Shaping a minibinder against an archaeal MCM C-terminal domain

A lone tryptophan, placed where a loop turns into a helix, is the landmark of this binding site. It belongs to our target, the minichromosome maintenance protein MCM C-terminal domain-containing protein of a Desulfurococcaceae archaeon. All structures and binding effects described here are computed, and none is measured.

Target sequence: MGELENFLSLRPQARARYLTILKLLINPLRWSEVRAGVSVKLKREVSDKQLTHYLKELIDYGLIEKPITST

Starting minibinder, 93 residues: PAASLLGLPISRRDARAVRRLRRRMLRIARDRSLSDAEKRRRFDRLIARERLSRIARRYIRLVARGILIEQANPSASGVLRPPPAGSDDDAAQ

In silico complex, binder last:
């Protein structure tokens, strides 16, 4: 059982959103692109606060990262 | 390119158009002489000029809204990516 499944098991109601975010971020994207991609794939608009929360959780767990500086 | 990585049925032509639109919208967003309402109107005009599939159009409209939110909210800024190579748990798609 991998760390991803452990992370997701604690957050079952948001599983689809976390998985969608991770699949989008195979390549680097800006926040606005992630928000748009998740919203289209799930057919509902994800709020800015919800997305920020999901991204923070993923960063804190080490599943994605946000580089210090990006041009 | 944003759209080709989403698994959405977006053609290469539409993906290129989305990339061009995003670049131009980011330039408009940085123009401090424009109000948010003026920026939104210019975004809408740019998007309306492009011939896009329904999915590509929905995507770029959402990006446009997100750009202004991103600009207004420091916690939303920056580029997100997978961790450096060697993440064993996320190697499969």
């Amino acid at each position: 059982m991998g760390e991803l499944e452990n992370f997701l098991s604690l957050r079952p109601q948001a599983r689809a959103r976390y998985l969608t975010i991770l699949k989008l971020l195979i390549n680097p994207l800006r926040w606005s692109e992630v928000r748009a991609g998740v919203s289209v794939k799930l057919k509902r608009e994800v709020s800015d606060k919800q997305l920020t929360h999901y991204l923070k959780e993923l960063i804190d767990y080490g599943l994605i990262e946000k580089p210090i500086t990006s041009t | 390119p944003a759209a080709s990585l989403l698994g959405l049925p977006i053609s290469r032509r539409d993906a290129r158009a989305v990339r061009r639109l995003r670049r131009r919208m980011l330039r408009i967003a940085r123009d401090r002489s424009l109000s948010d309402a003026e920026k939104r109107r210019r975004f809408d005009r740019l998007i309306a000029r492009e011939r896009l599939s329904r999915i590509a159009r929905r995507y770029i409209r959402l990006v446009a809204r997100g750009i202004l939110i991103e600009q207004a909210n420091p916690s939303a800024s920056g580029v997100l990516r997978p961790p450096p190579a060697g993440s064993d748990d996320d190697a499969a798609q």

At the start, the binder's third helix lies against the target helix that begins at Trp31. The long binder loop that follows makes backbone hydrogen bonds with target Leu29 and Glu65. Every change is to the binder, and each variant is built on the best design so far and compared with it.

The pair p.Gly66Leu + p.Arg81Tyr leaves the binder's predicted hold far looser. Gly66, in helix 3, only grazes target Trp31, Ser32 and Arg35, while loop residue Arg81 rests on target Pro28 and Pro67. The variant cannot be placed reliably. Leucine may lack room, but either change could be responsible.

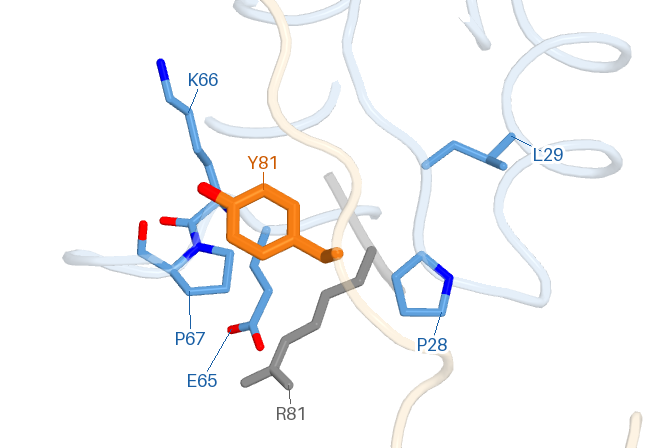
Binder change p.Arg81Tyr overlaid on the earlier pose, with the old side chain gray, the new one orange, and target residues including Pro28, Glu65 and Pro67 blue. Each close-up shows one of several predicted models, with close polar atoms joined by dashes; the description keeps to bonds found in a majority of the models.

The p.Ala76Asp + p.Val79Ala variant is expected to bind far worse. These loop positions originally touch target Trp31 and Pro28, respectively, and no dependable arrangement emerges afterward. A charge beside the tryptophan and a shorter side chain at the proline could both cost nonpolar contact.

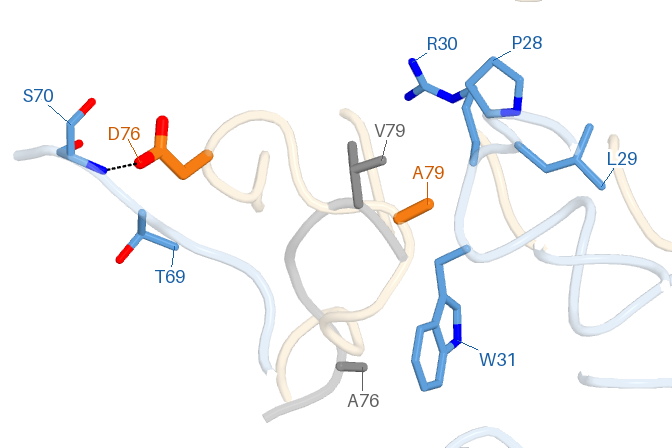
Changes p.Ala76Asp + p.Val79Ala near target Pro28 and Trp31.

If p.Tyr59Phe + p.Glu70Lys is applied, predicted binding drops sharply. In helix 3, Tyr59 covers target Ala36, Gly37 and Val40, and Glu70 forms a salt bridge with target Arg30 and a hydrogen bond with Ser32. The new pose is uncertain. Lysine plausibly repels the arginine, though the lost tyrosine hydroxyl may also matter.

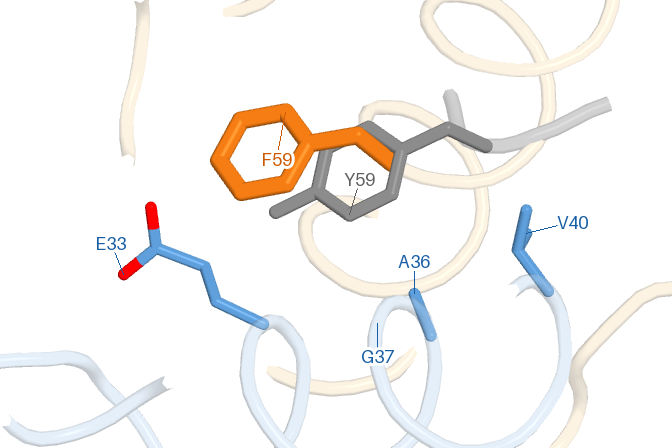
Change p.Tyr59Phe on the earlier pose, beside target Ala36, Gly37 and Val40.

For p.Glu70Val + p.Gly78Asp, the model gives severely impaired binding. Valine cannot reproduce the glutamate's polar bonds, and aspartate restricts a flexible loop position that skims target Arg30 and Trp31. With no trustworthy pose, both explanations remain inferences.

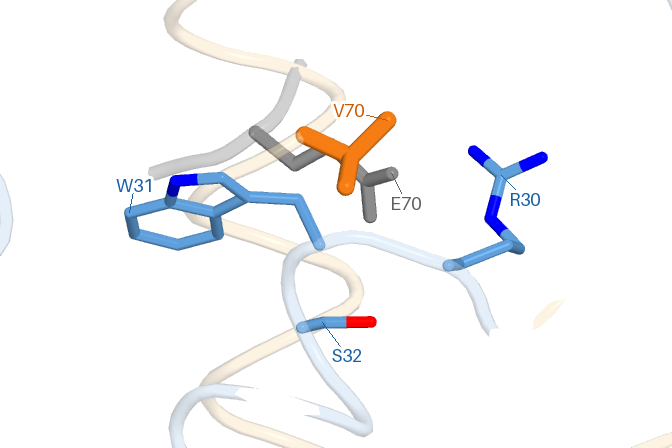
Change p.Glu70Val on the earlier pose, beside target Arg30, Trp31 and Ser32.

With p.Ile69Trp, the binder is predicted to grip about the same. This helix 3 position keeps its contacts with target Trp31 and Asp48 and adds a hydrogen bond to the latter. Binder Ser75 gains a backbone bond to target Lys66, but binder Ala76 leaves target Trp31, so the effects may cancel.

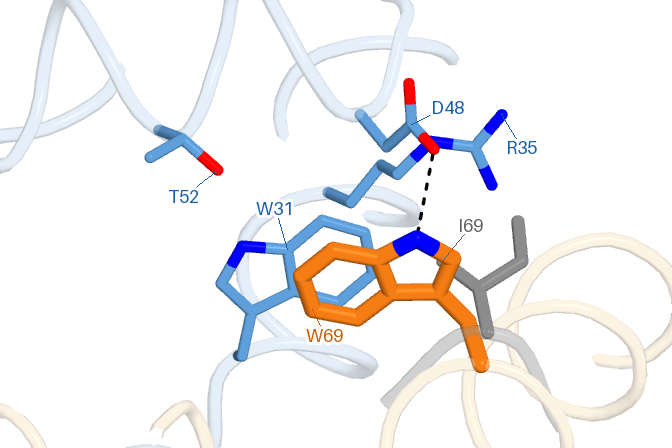
Change p.Ile69Trp with target Trp31 and Asp48.

The change p.Ala76Leu tightens the predicted hold. Both side chains reach from the loop to target Trp31, but leucine presumably covers more of its broad aromatic ring. This variant becomes the best design so far, and Leu76 is carried forward.

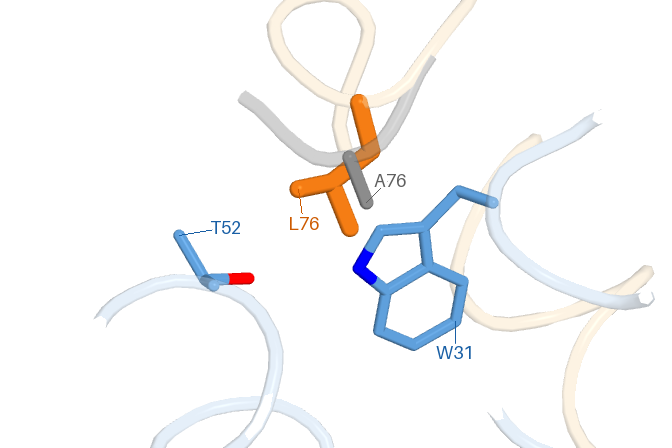
Change p.Ala76Leu with target Trp31 and Thr52.

The p.Pro82Val + p.Asp90Leu variant is expected to bind better. In the loop, Val82 keeps proline's contact with target Leu25 and also reaches Leu22. Unlike proline it has a backbone NH, and a backbone hydrogen bond to target Leu25 appears. In helix 4, Asp90 has no lasting partner, whereas Leu90 settles against target Leu22, Lys23 and Ile26.

Elsewhere, contacts with target Ser39 and Lys66 form as those with Glu45 and Asp48 disappear. Covering the hydrophobic patch probably helps, though we cannot divide the credit. Both changes join the best design so far.

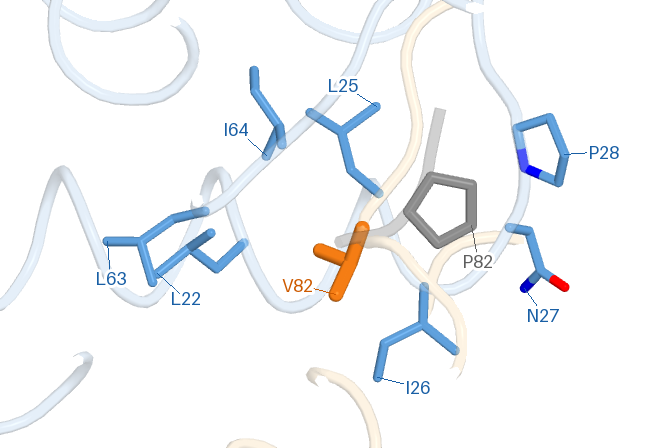
Change p.Pro82Val with target Leu22, Leu25 and Ile26.

If p.Glu70Trp + p.Leu80Tyr is applied, computed binding falls steeply. Trp70 gives up the bonds to target Arg30 and Ser32 and finds no stable replacement. In the loop, Tyr80 retains leucine's contacts with target Leu25, Leu55 and Lys66 and adds Trp31 and Ile59. The lost polar bonds are a likely cause, although tyrosine may also crowd its pocket.

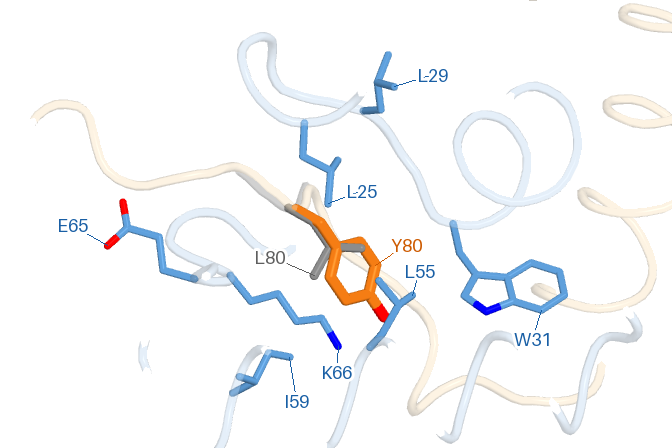
Change p.Leu80Tyr among target Leu25, Trp31, Leu55 and Ile59.

For p.Arg22Tyr + p.Val82Ala, the model gives impaired binding. In helix 1, Tyr22 still touches target Glu33 but loses arginine's salt bridge. Ala82 keeps the backbone bond while losing valine's packing against target Leu22 and Leu25, which suggests that the bond alone may not be enough here.

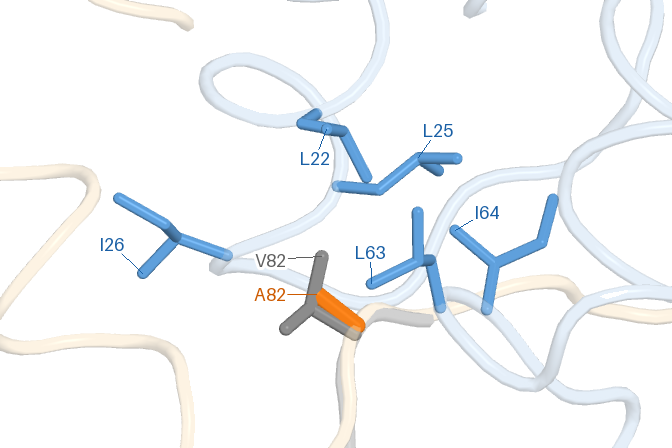
Change p.Val82Ala with target Leu22 and Leu25.

With p.Ser4His, the predicted grip is about the same. Serine, in the binder's opening loop, merely brushes target Asn27. Histidine also approaches target Leu24 and Leu29, apparently too lightly to matter.

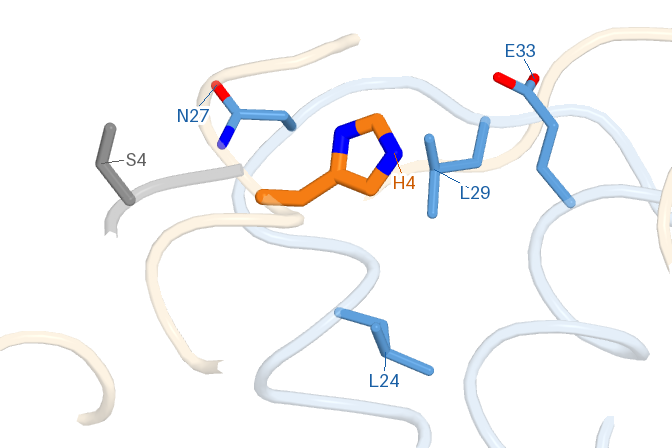
Change p.Ser4His near target Leu24, Asn27 and Leu29, with the old binder overlaid on the new pose.

The change p.Arg22Asn leaves the modelled hold much as it was. Arginine pairs with target Glu33 but sits near the positive target Arg30. Asparagine hydrogen-bonds to both, and binder Leu26 gains contact with that target arginine. Removing an attraction and a repulsion together may be an even trade.

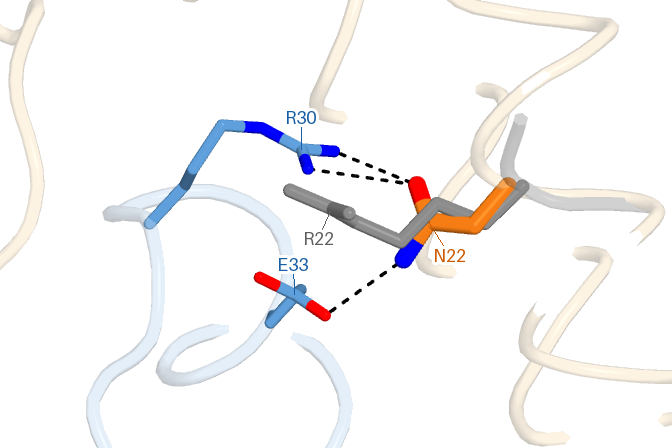
Change p.Arg22Asn with target Arg30 and Glu33.

The p.Val63Ile + p.Glu70Met variant is expected to bind worse. In helix 3, Ile63 adds target Glu33 to valine's contact with Ala36. Met70 lies against target Trp31 and Ser32 without the glutamate's salt bridge or hydrogen bond. Nonpolar contact seems a poor substitute, though isoleucine could share the blame.

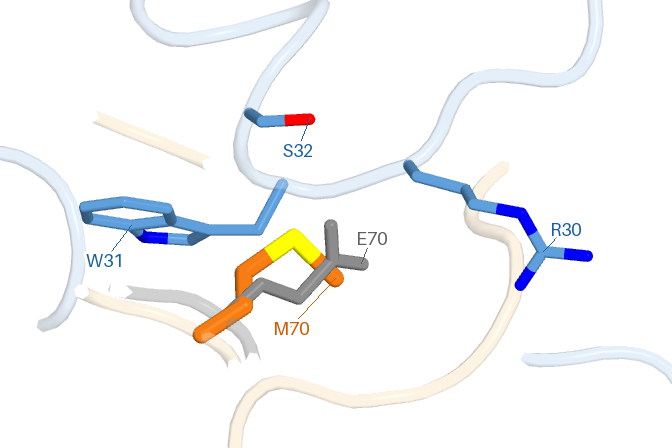
Change p.Glu70Met with target Arg30, Trp31 and Ser32.

If p.Arg58Lys is applied, predicted binding stays flat. This helix 3 residue still leans on target Val40 but loses its hydrogen bond to the backbone of target Ser39, so that bond appears dispensable.

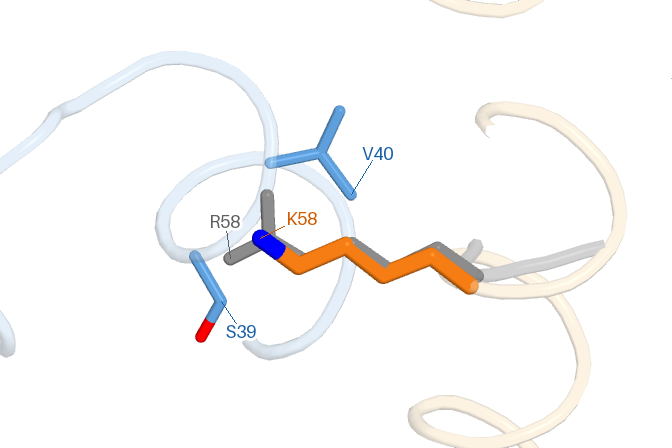
Change p.Arg58Lys with target Ser39 and Val40.

For p.Arg58Asn + p.Leu90Ile, the model gives essentially unaltered binding. Asn58 loses the bond to target Ser39 and scarcely reaches Val40. Ile90 keeps leucine's partners and adds target Leu4, suggesting that either branched hydrophobic residue suits this patch.

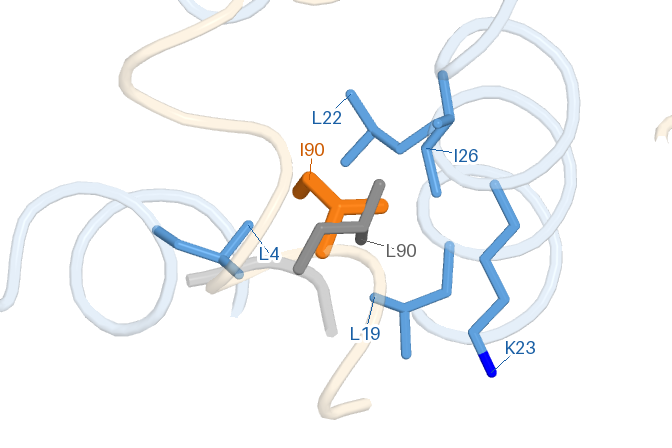
Change p.Leu90Ile among target Leu4, Leu22, Lys23 and Ile26.

With p.Arg58Leu + p.Val79Phe, the binder is predicted to grip far worse. Leu58 stays on target Val40 without bonding to Ser39. Position 79 moves from target Pro28 to Pro67, while binder Val63 and Gln93 lose contact with target Ala36 and Leu4, respectively. The loop may be displaced, but neither change is tested alone.

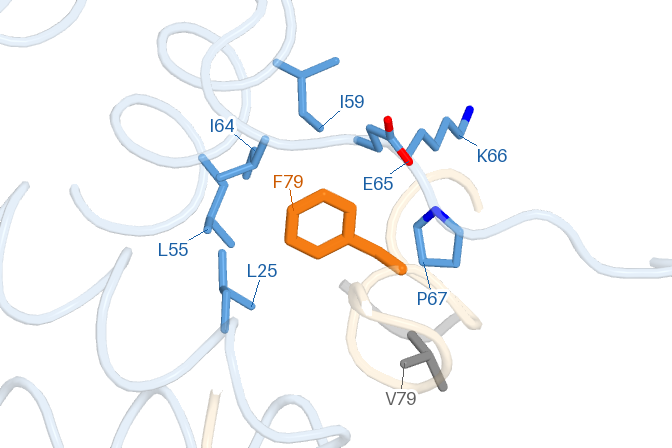
Change p.Val79Phe with target Glu65, Lys66 and Pro67.

The pair p.Leu6Phe + p.Pro83Thr leaves the computed hold about where it was. In the opening loop, Phe6 keeps target Leu29 and adds Asn27. In the long loop, Thr83 keeps target Ile64 and Glu65 and adds hydrogen bonds to the target backbone at Gly62 and Leu63. The contacts do not explain why these additions bring no gain.

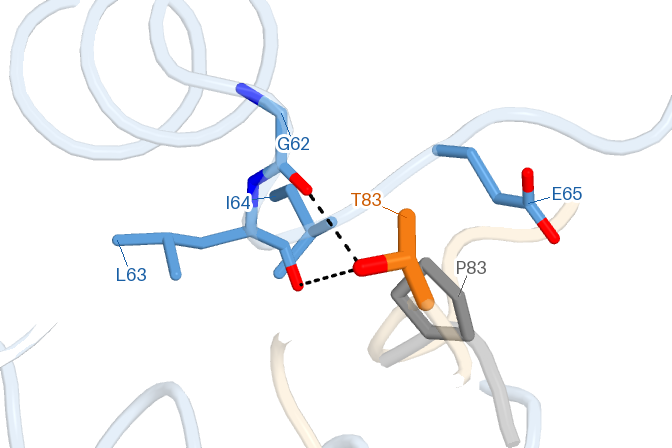
Change p.Pro83Thr along target Gly62 to Glu65.

The p.Gln93Ile variant is expected to bind about equally. The binder's last residue remains against target Leu4 and Leu19 but loses its hydrogen bond to target Arg15. A more hydrophobic contact may offset that loss.

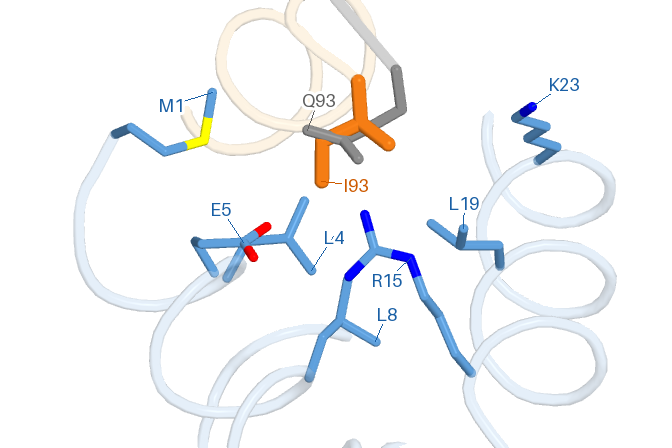
Change p.Gln93Ile with target Leu4, Arg15 and Leu19.

If p.Gln93Arg is applied, predicted binding stays level. Arginine keeps target Leu4, leaves Leu19, and gains a salt bridge with target Glu5 and a backbone bond to Lys23. Target Arg15, formerly a hydrogen-bond partner, now faces a like charge, perhaps cancelling the benefit.

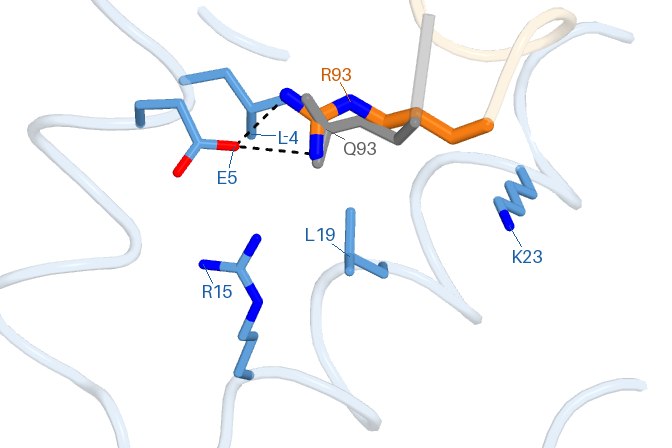
Change p.Gln93Arg with target Glu5, Arg15 and Lys23.

For p.Arg22Ile + p.Val79Phe, the model gives roughly unchanged binding. Ile22 touches target Glu33 with neither arginine's attraction nor its repulsion. This time Phe79 stays on target Pro28 and extends to Leu29 and Arg30. Phenylalanine can therefore be accommodated, and its effect seems to depend on the accompanying change.

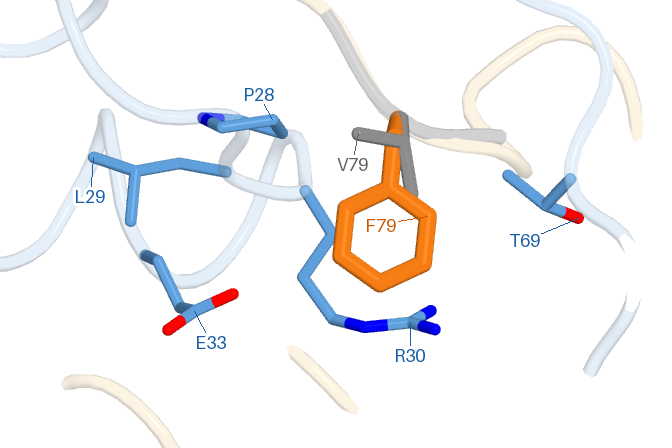
Change p.Val79Phe with target Pro28, Leu29 and Arg30.

The best design overall carries p.Ala76Leu + p.Pro82Val + p.Asp90Leu. It is predicted to bind far better than the start, and its interface is modelled with confidence.

Final sequence: PAASLLGLPISRRDARAVRRLRRRMLRIARDRSLSDAEKRRRFDRLIARERLSRIARRYIRLVARGILIEQANPSLSGVLRVPPAGSDDLAAQ

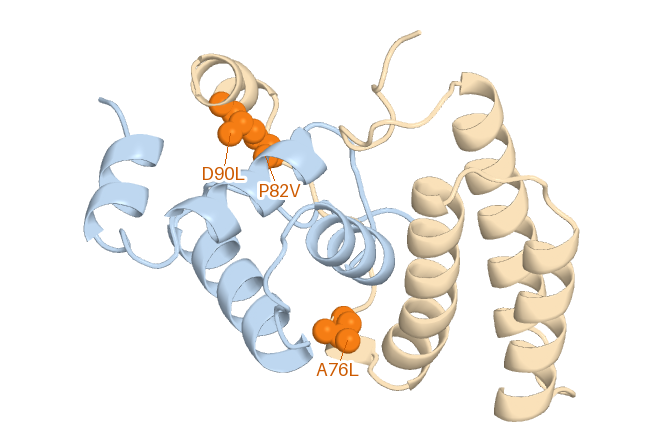
The final complex, with the target pale blue, the binder pale orange, and side chains that differ from the start as orange spheres.

What does this target want? The predictions favor branched hydrophobic side chains on its nonpolar surfaces: leucine at binder position 76 against target Trp31, valine at 82 against target Leu22 and Leu25, and leucine or isoleucine at 90 beside target Ile26. They also favor a binder loop whose residues 80 to 82 hydrogen-bond to the target backbone, and glutamate at binder position 70 facing target Arg30 and Ser32. Every variant replacing that glutamate fares worse, although each carries a second change.

Binder positions 4, 22, 58, 69 and 93 each accept some substitution, and extra contacts there do not improve predicted binding. The paired changes suggest, less firmly, keeping binder Tyr59, Gly66, Gly78, Leu80 and Arg81, avoiding acidic loop residues near target Trp31, and not trimming binder Val79 or Val82 to alanine.